The target is a catechol 2,3-dioxygenase-like lactoylglutathione lyase family enzyme from Actinomycetes.

Target sequence: MTAASVPGMIDHLGLQCRDPERSAAFYTTVFAPLGVVEGVRFPSPDGLVVGLAGRDGAWQLWVSGLVDDGVRPVHLALSAGSREEVEAVQALARQEGAEILHEAREFPEYHPGYYGVFLRDPDGNNVEAVFHGAPEGASA

Starting minibinder sequence: SKETVEYEGDMTVDGKEPEGKLKVEKEGNTLNITFTLDKKKYLLTIEKDSDGNYFLASLELLKDLSNQ

This is the structural model for those sequences.
């Protein structure tokens, strides 16, 4: 049996953004090391809509315009394949001038090998790149 | 409130612009987009939920003209 072929719990996530163009650029630029790319982009009567995909090609993260003035804070963690990918996200965040809430490091207070970086996206959401590594001496 | 429009540009799929004109059919909160990419014709259905969020409803291969 291959549990790895079963889709994850989250089918999709929608983020309503002040500027969907800017948000799509932020995610595809800063999280490029995690394989984040645009899957589909189209205009709508409500403005630009972009469906973002990860390495599996599924259009799971959608950005579109606000429908009201409400504030809906989100914490979103995207999976990294290595500590090096987390560090690369941080480097791109710095290059793009994004706010870093917590610099890339191990977070043993969560579990040994938890390696992450926390950022603000353009709408102020807490977005993270995280690698769940084994403790020192493990493979990969 | 159904409406249909054909146009070129302003859409990409997997970072690529579809070939030729698109057929876009809007019916309420549903967008049905017919497009051709790499000699394959697709029907893309995108929904907008009651809270204004967009998601993929389906992407169907309609016709493959590349070798068959």
């Amino acid at each position: 049996m291959t549990a790895a072929s079963v889709p994850g719990m989250i089918d999709h996530l929608g983020l309503q953004c002040r500027d969907p163009e800017r948000s799509a650029a932020f995610y595809t630029t800063v999280f490029a090391p995690l394989g984040v790319v645009e899957g589909v982009r189209f205009p709508s009567p409500d403005g630009l809509v972009v469906g973002l995909a990860g390495r599996d090609g599924a259009w799971q993260l959608w950005v579109s315009g606000l429908v009201d003035d409400g504030v809906r804070p989100v914490h979103l963690a995207l999976s990294a394949g290595s500590r090096e990918e987390v560090e690369a996200v941080q480097a791109l965040a710095r290059q793009e001038g994004a706010e870093i809430l917590h610099e890339a490091r191990e977070f043993p207070e969560y579990h040994p090998g938890y390696y992450g970086v926390f950022l603000r996206d353009p709408d102020g959401n807490n977005v993270e790149a995280v690698f769940h590594g084994a403790p020192e001496g493990a493979s990969a | 409130s159904k409406e249909t429009v054909e146009y070129e540009g302003d859409m990409t799929v997997d970072g690529k612009e579809p070939e030729g004109k698109l057929k876009v059919e809007k019916e309420g909160n549903t967008l049905n987009i017919t497009f051709t990419l790499d000699k394959k014709k697709y029907l893309l259905t995108i929904e907008k939920d009651s809270d204004g969020n967009y998601f993929l409803a389906s992407l169907e291969l309609l016709k493959d003209l590349s070798n068959q």

All structures and effects on binding described here are inferred by computation, and none has been measured.

## Round 1: Y54→F

The mutation Y54→F removes a hydroxyl from the binder's fifth strand, where the tyrosine hydrogen-bonds to target S44 and D46 and rests against V49 and S64. The variant ranks about the same, so the starting sequence remains the working design. Phenylalanine keeps the packing but cannot form the hydrogen bonds, which suggests that they contribute little.

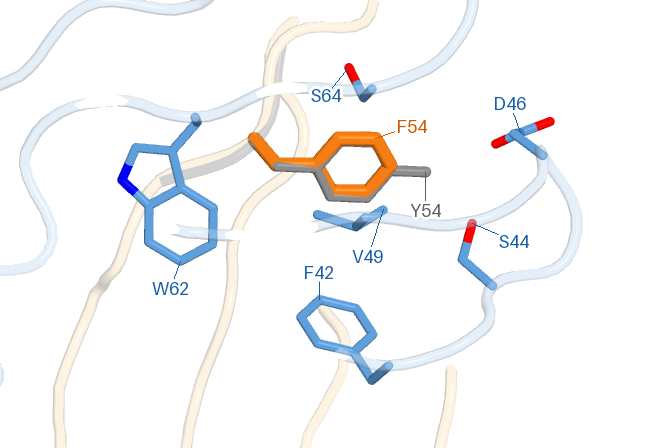
Y54→F near target S44, D46, V49 and S64, with the old side chain in gray, the new one in orange and target residues in blue. The close-ups each come from a single predicted structure, whose polar contacts are dashed; the text follows the consensus of the predictions, so the two can differ.

## Round 2: Y54→L

Y54→L removes the same hydroxyl along with the ring that lies against target V49 and S64. Predicted binding is essentially unchanged, and tyrosine stays. Leucine instead contacts target W62 and forms a backbone hydrogen bond to H12. Elsewhere, binder E3 and Y7 reach target P45 and S44, while binder N53 loses its bond to target Q16. These and other shifts may offset one another.

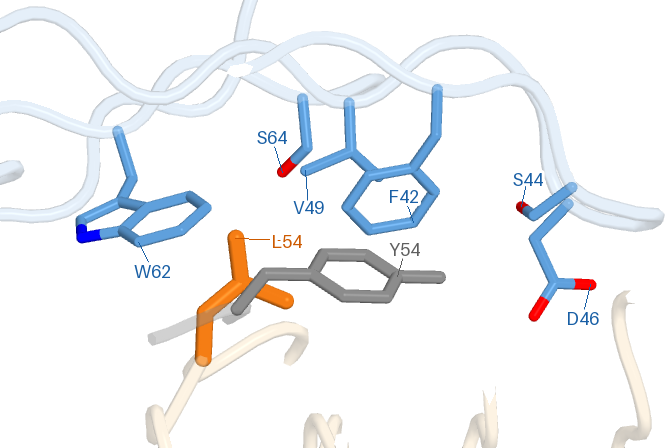
Y54→L among target F42, S44, D46, V49, W62 and S64.

## Round 3: D10→V

Binder D10, a loop residue lying against target P43, is exchanged for a small hydrophobic residue in D10→V. The ranking holds steady, and the mutation is not retained. Valine only grazes target R41 and P43, so neither the aspartate's charge nor its closer contact appears essential.

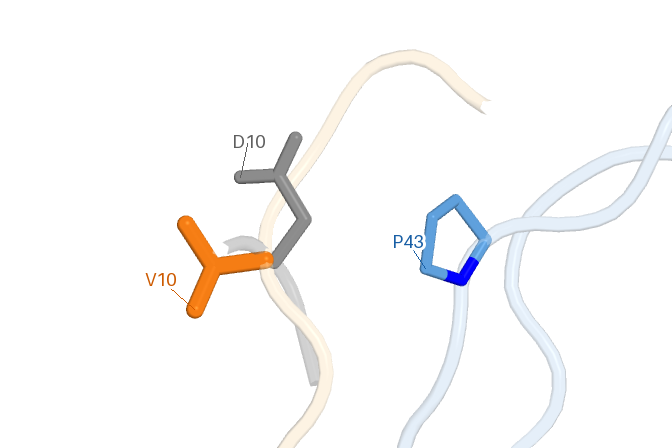
D10→V beside target P43.

## Round 4: D14→N and T36→E

This round pairs D14→N with T36→E. Binder D14 sits in a loop and shares a main-chain hydrogen bond with target G39, whereas T36, on the third strand, has no persistent target contact. The pair brings neither a predicted gain nor a loss and is set aside.

Asparagine preserves the main-chain bond, adds hydrogen bonds to target W59 and the T2 backbone, and leans on W59. These added contacts do not explain the unchanged ranking.

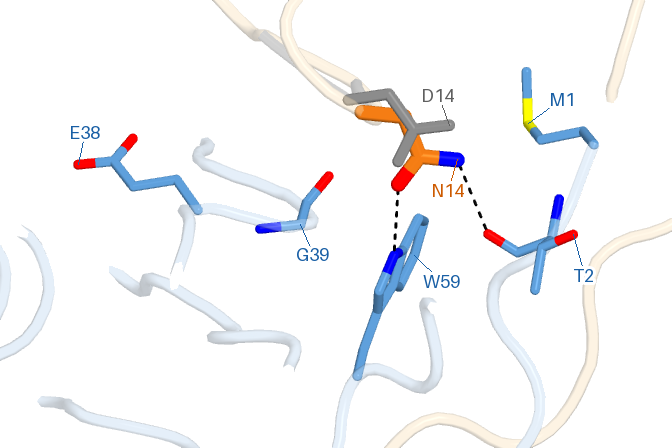
D14→N with target M1, T2, E38, G39 and W59.

## Round 5: I46→V and D51→Y

I46→V shortens a fourth-strand side chain that meets target F42 and W62, and D51→Y replaces a loop residue whose backbone hydrogen-bonds to target Q16. Together they are predicted to boost binding, and both enter the working design.

Each position keeps its partners. Elsewhere, binder K26 gains a salt bridge to target D46, and binder L44 and N53 meet target F42 and G14, although binder Y54 loses its bond to target S44. The binder may be settling more favorably against the target, but this comparison cannot say which mutation is responsible.

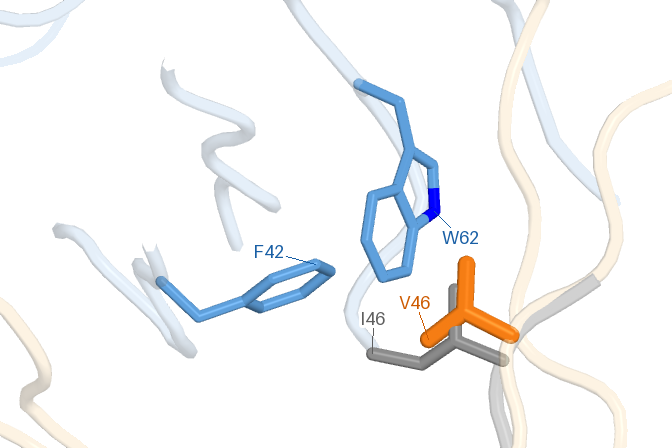
I46→V next to target F42 and W62.

## Round 6: N53→L

On the binder's fifth strand, N53→L replaces an amide that lies over target G14 and hydrogen-bonds to Q16. The variant ranks worse and is dropped. Leucine touches Q16 without bonding to it and loses G14, while binder V46 and L56 part from target W62 and A3. A compact polar residue probably suits this site because it can fit close to the target strand and also satisfy the glutamine.

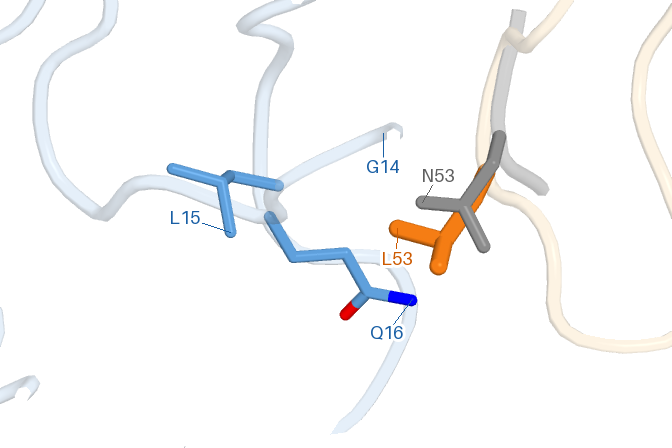
N53→L alongside target G14, L15 and Q16.

## Round 7: F55→S

F55→S substitutes a small polar side chain for a fifth-strand phenyl ring that contacts target H12. The result is a predicted gain, and serine is carried forward. It still touches H12, and binder V24 and L31 now reach target S44, though binder Y54 gives up its bond to target D46. A bulky nonpolar ring may be a poor match for the polar surroundings of the histidine.

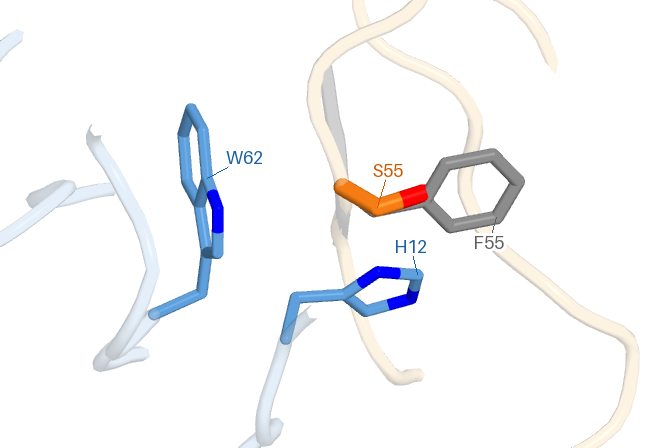
F55→S with target H12 and W62.

## Round 8: G52→L and S55→F

G52→L adds a side chain on the fifth strand, where glycine lightly brushes target Q16, S64 and V67, while S55→F restores the ring at the position touching target H12. This variant is expected to be a much weaker binder, and neither mutation is kept.

Leucine makes only marginal contact, and phenylalanine now meets target W62. Binder V46, N53 and Y54 lose interactions with target W62, Q16 and S64, respectively. Crowding may displace the strand, although the effect of leucine is mixed with that of undoing the previous gain.

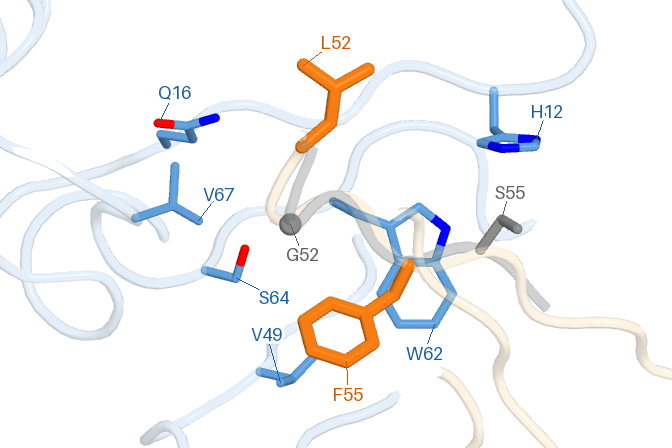
G52→L and S55→F amid target H12, Q16, W62, S64 and V67.

## Round 9: G52→L and S55→D

G52→L, at the glycine near target Q16, S64 and V67, is now combined with S55→D, at the serine beside target H12. The predicted loss is large, and the working design stands.

Leucine rests against target V67, aspartate reaches H12, G14 and W62, and neighboring binder residues gain contacts too, so the contacts do not account for the result. The leucine shared with round 8 is a plausible cause, but so is the cost of partly burying a charge.

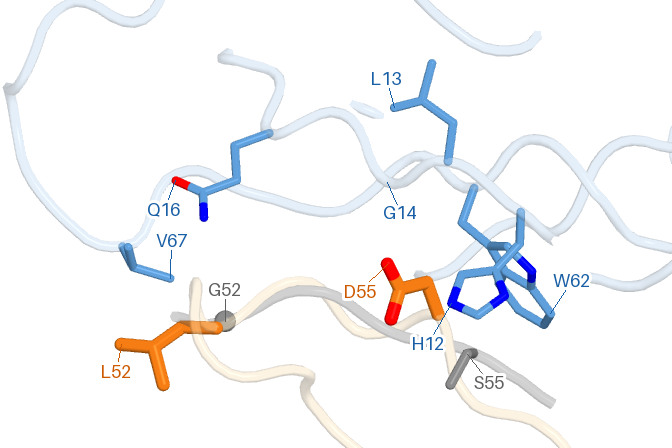
G52→L and S55→D with target H12, G14, Q16, W62 and V67.

## Round 10: Y7→H

Y7→H alters the binder's first strand, where tyrosine covers target P43 and S44 and hydrogen-bonds to the S44 backbone. The mutation is predicted to diminish binding and is discarded. Histidine retains only P43. Binder E3 and V24 also lose target P45 and S44, and the salt bridge from binder K26 to target D46 disappears. Tyrosine's longer reach and hydroxyl probably help hold this target loop against the binder.

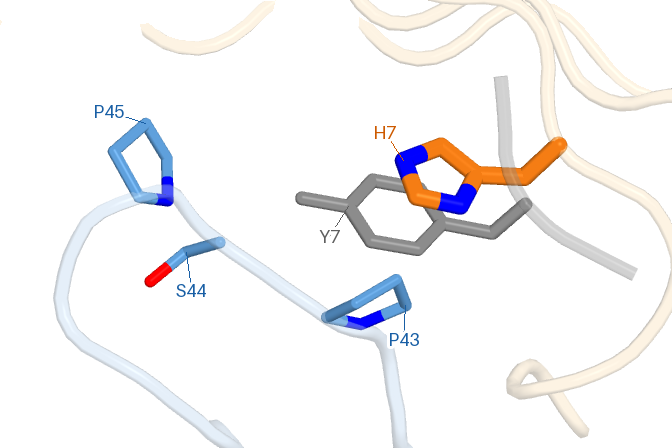
Y7→H beside target P43, S44 and P45.

## Round 11: S55→H

S55→H places an imidazole where serine touches target H12. The two designs rank about equally, so serine remains. Histidine keeps the same contact, and nothing else shifts. Since a polar ring is tolerated, phenylalanine's disadvantage here may reflect its hydrophobicity as well as its size.

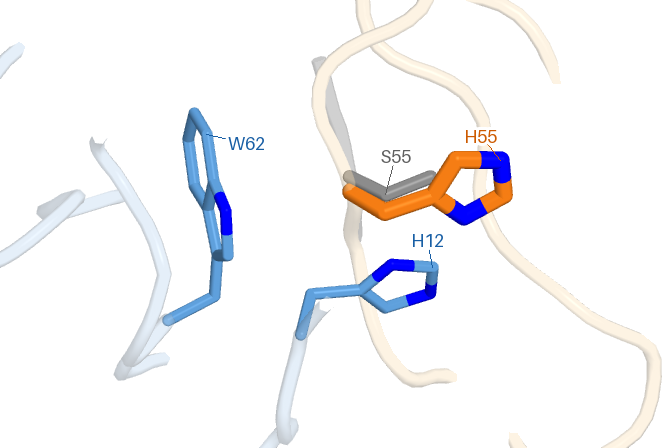
S55→H near target H12 and W62.

## Round 12: Y7→L and G52→L

Y7→L replaces the tyrosine that lies on target P43 and bonds to S44, and G52→L replaces the glycine bordering target Q16, S64 and V67. The combination ranks far worse and is not adopted.

Binder L7 spans target P43 to P45 without the hydrogen bond, and binder L52 meets target V67. The supporting contacts of binder E3, V24 and K26 vanish as in round 10. Both mutations may contribute, but every variant containing G52→L shows a large predicted loss, suggesting a need for glycine's small size or backbone freedom.

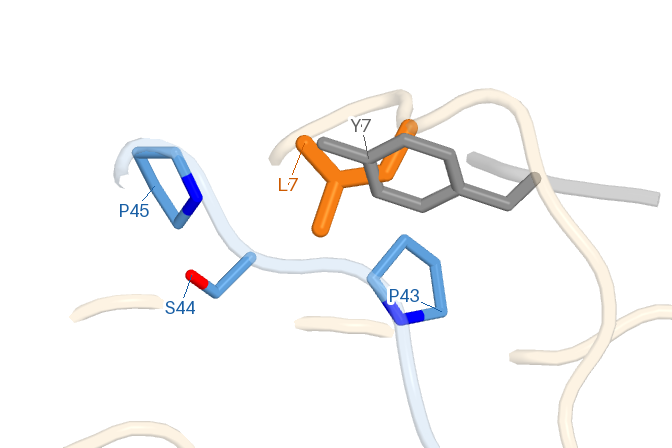
Y7→L against target P43, S44 and P45.

## Round 13: Y51→N

Y51→N changes the loop residue whose backbone bonds to target Q16. Binding is predicted to stay much the same, and Y51 is retained. Asparagine makes the same backbone bond, as aspartate does in the starting design, so the interaction seems to need no particular side chain.

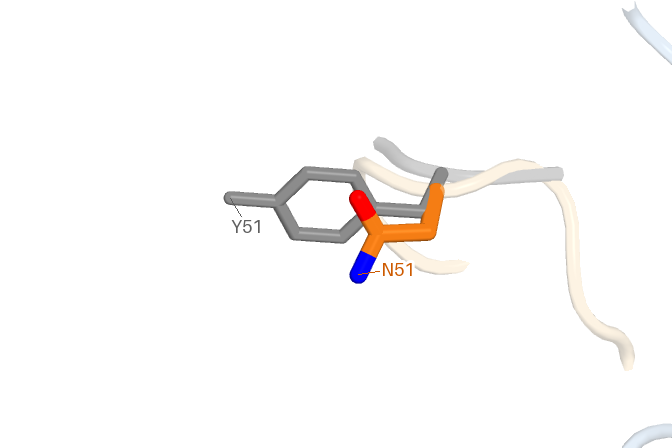
Y51→N in its binder loop, with no target residue near enough to be drawn.

## Round 14: V5→D and N53→S

V5→D puts a charge on the first strand, where valine skims target P45, and N53→S shortens the residue that meets target G14 and bonds to Q16. A weaker binder is expected, so the working design is unchanged.

Aspartate finds no lasting partner, while serine keeps the Q16 bond but loses G14. Binder E3, V24 and K26 again lose interactions with the target loop from S44 to D46. Either a disturbance of that loop or a looser fit at G14 could be responsible.

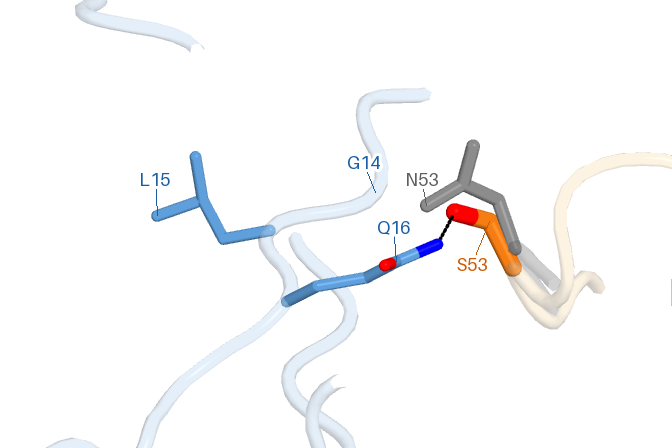
N53→S with target G14, L15 and Q16.

## Round 15: D10→P

D10→P introduces proline at the loop position adjoining target P43. It produces a predicted loss and is left behind. Proline makes only glancing contact with target R41, F42 and P43, and binder E3, T12 and V24 lose packing against target P45, R41 and S44. Because valine also loosens the P43 contact without a penalty, proline's constraint on the backbone is the likelier cause.

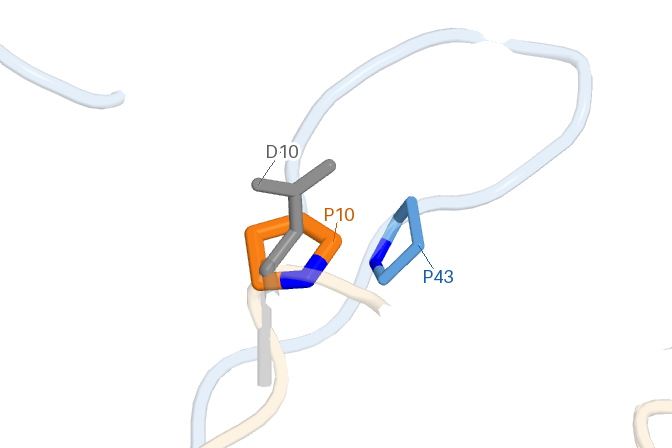
D10→P next to target P43.

## Round 16: L22→Y

L22→Y enlarges a second-strand residue that scarcely reaches target P43. The variant ranks better and becomes the working design. Tyrosine now sits against P43, although binder T12 loses its packing with target R41. Aromatic faces associate favorably with proline rings, which may explain the predicted gain.

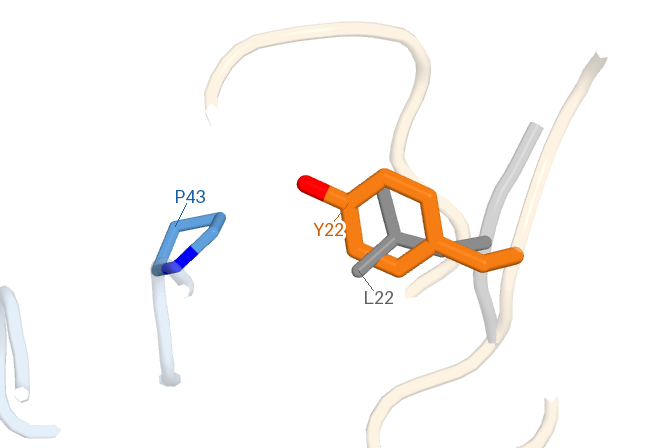
L22→Y beside target P43.

## Round 17: D10→G

D10→G removes the loop side chain that touches target P43. There is no appreciable change in rank, and aspartate is kept. Glycine only brushes target R41, F42 and P43. Binder Y54 gains target W62, while binder D14 and L31 lose interactions with target W59 and S44. The result supports the inference that this side chain matters less than the backbone's freedom.

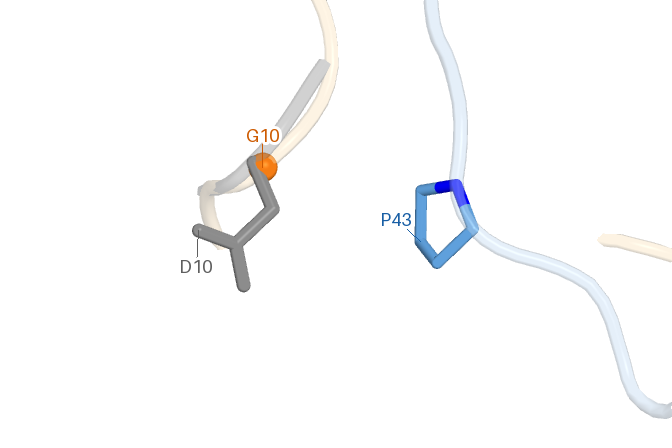
D10→G near target P43.

## Round 18: D10→M and M11→W

D10→M and M11→W enlarge adjacent loop residues that contact target P43 and F42, respectively. They are predicted to diminish binding sharply, and both are rejected.

Binder M10 has only slight contact with target R41 and P43. Tryptophan lies against target R41 and F42, but binder L44 loses F42 and binder L31 loses target S44. Given that position 10 accepts valine and glycine, crowding by the indole is a reasonable explanation, though neither mutation is tested alone.

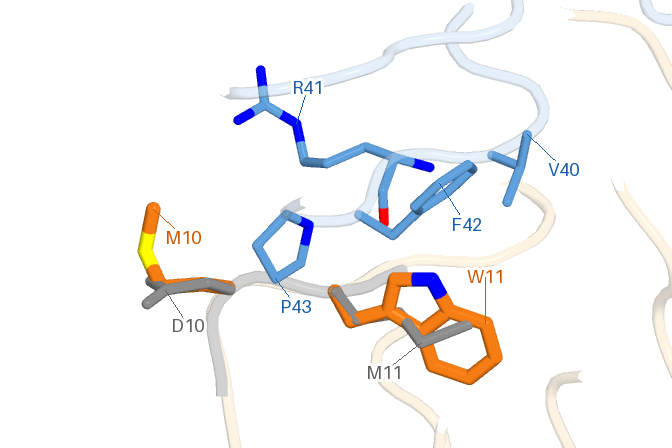
D10→M and M11→W along target V40, R41, F42 and P43.

## The resulting design

The best design overall is that of round 16, carrying L22→Y, I46→V, D51→Y and F55→S. It ranks far better than the starting design, and its interface is predicted with confidence.

Final sequence: SKETVEYEGDMTVDGKEPEGKYKVEKEGNTLNITFTLDKKKYLLTVEKDSYGNYSLASLELLKDLSNQ

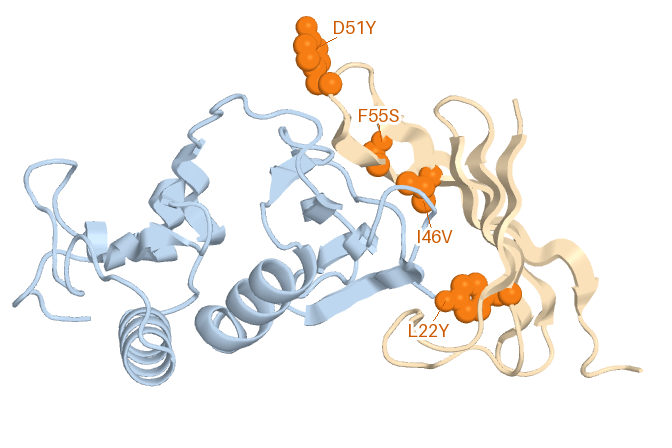
The final complex, with the target in pale blue, the binder in pale orange and side chains that differ from the start as orange spheres.

## What the predictions favor

The modelled interface rests on hydrophobic binder residues, including M11, V13, L31, I33, L44, V46 and L56, which cover target F42, W59 and W62. Backbone hydrogen bonds join binder T12, D14 and Y51 to target R41, G39 and Q16, and binder lysines 26 and 48 complement the charge of target D46.

Around target P43 and S44, the predictions favor tyrosines at binder positions 7 and 22. Along the binder's fifth strand they favor glycine at 52, asparagine at 53 and a polar residue such as serine or histidine at 55. Binder positions 10, 51 and 54 are more permissive.

In the binder, the predictions argue against histidine at 7, proline at 10, leucine at 53 and phenylalanine at 55. On the evidence of paired mutations only, they also discourage tryptophan at 11 and, most consistently, leucine in place of G52.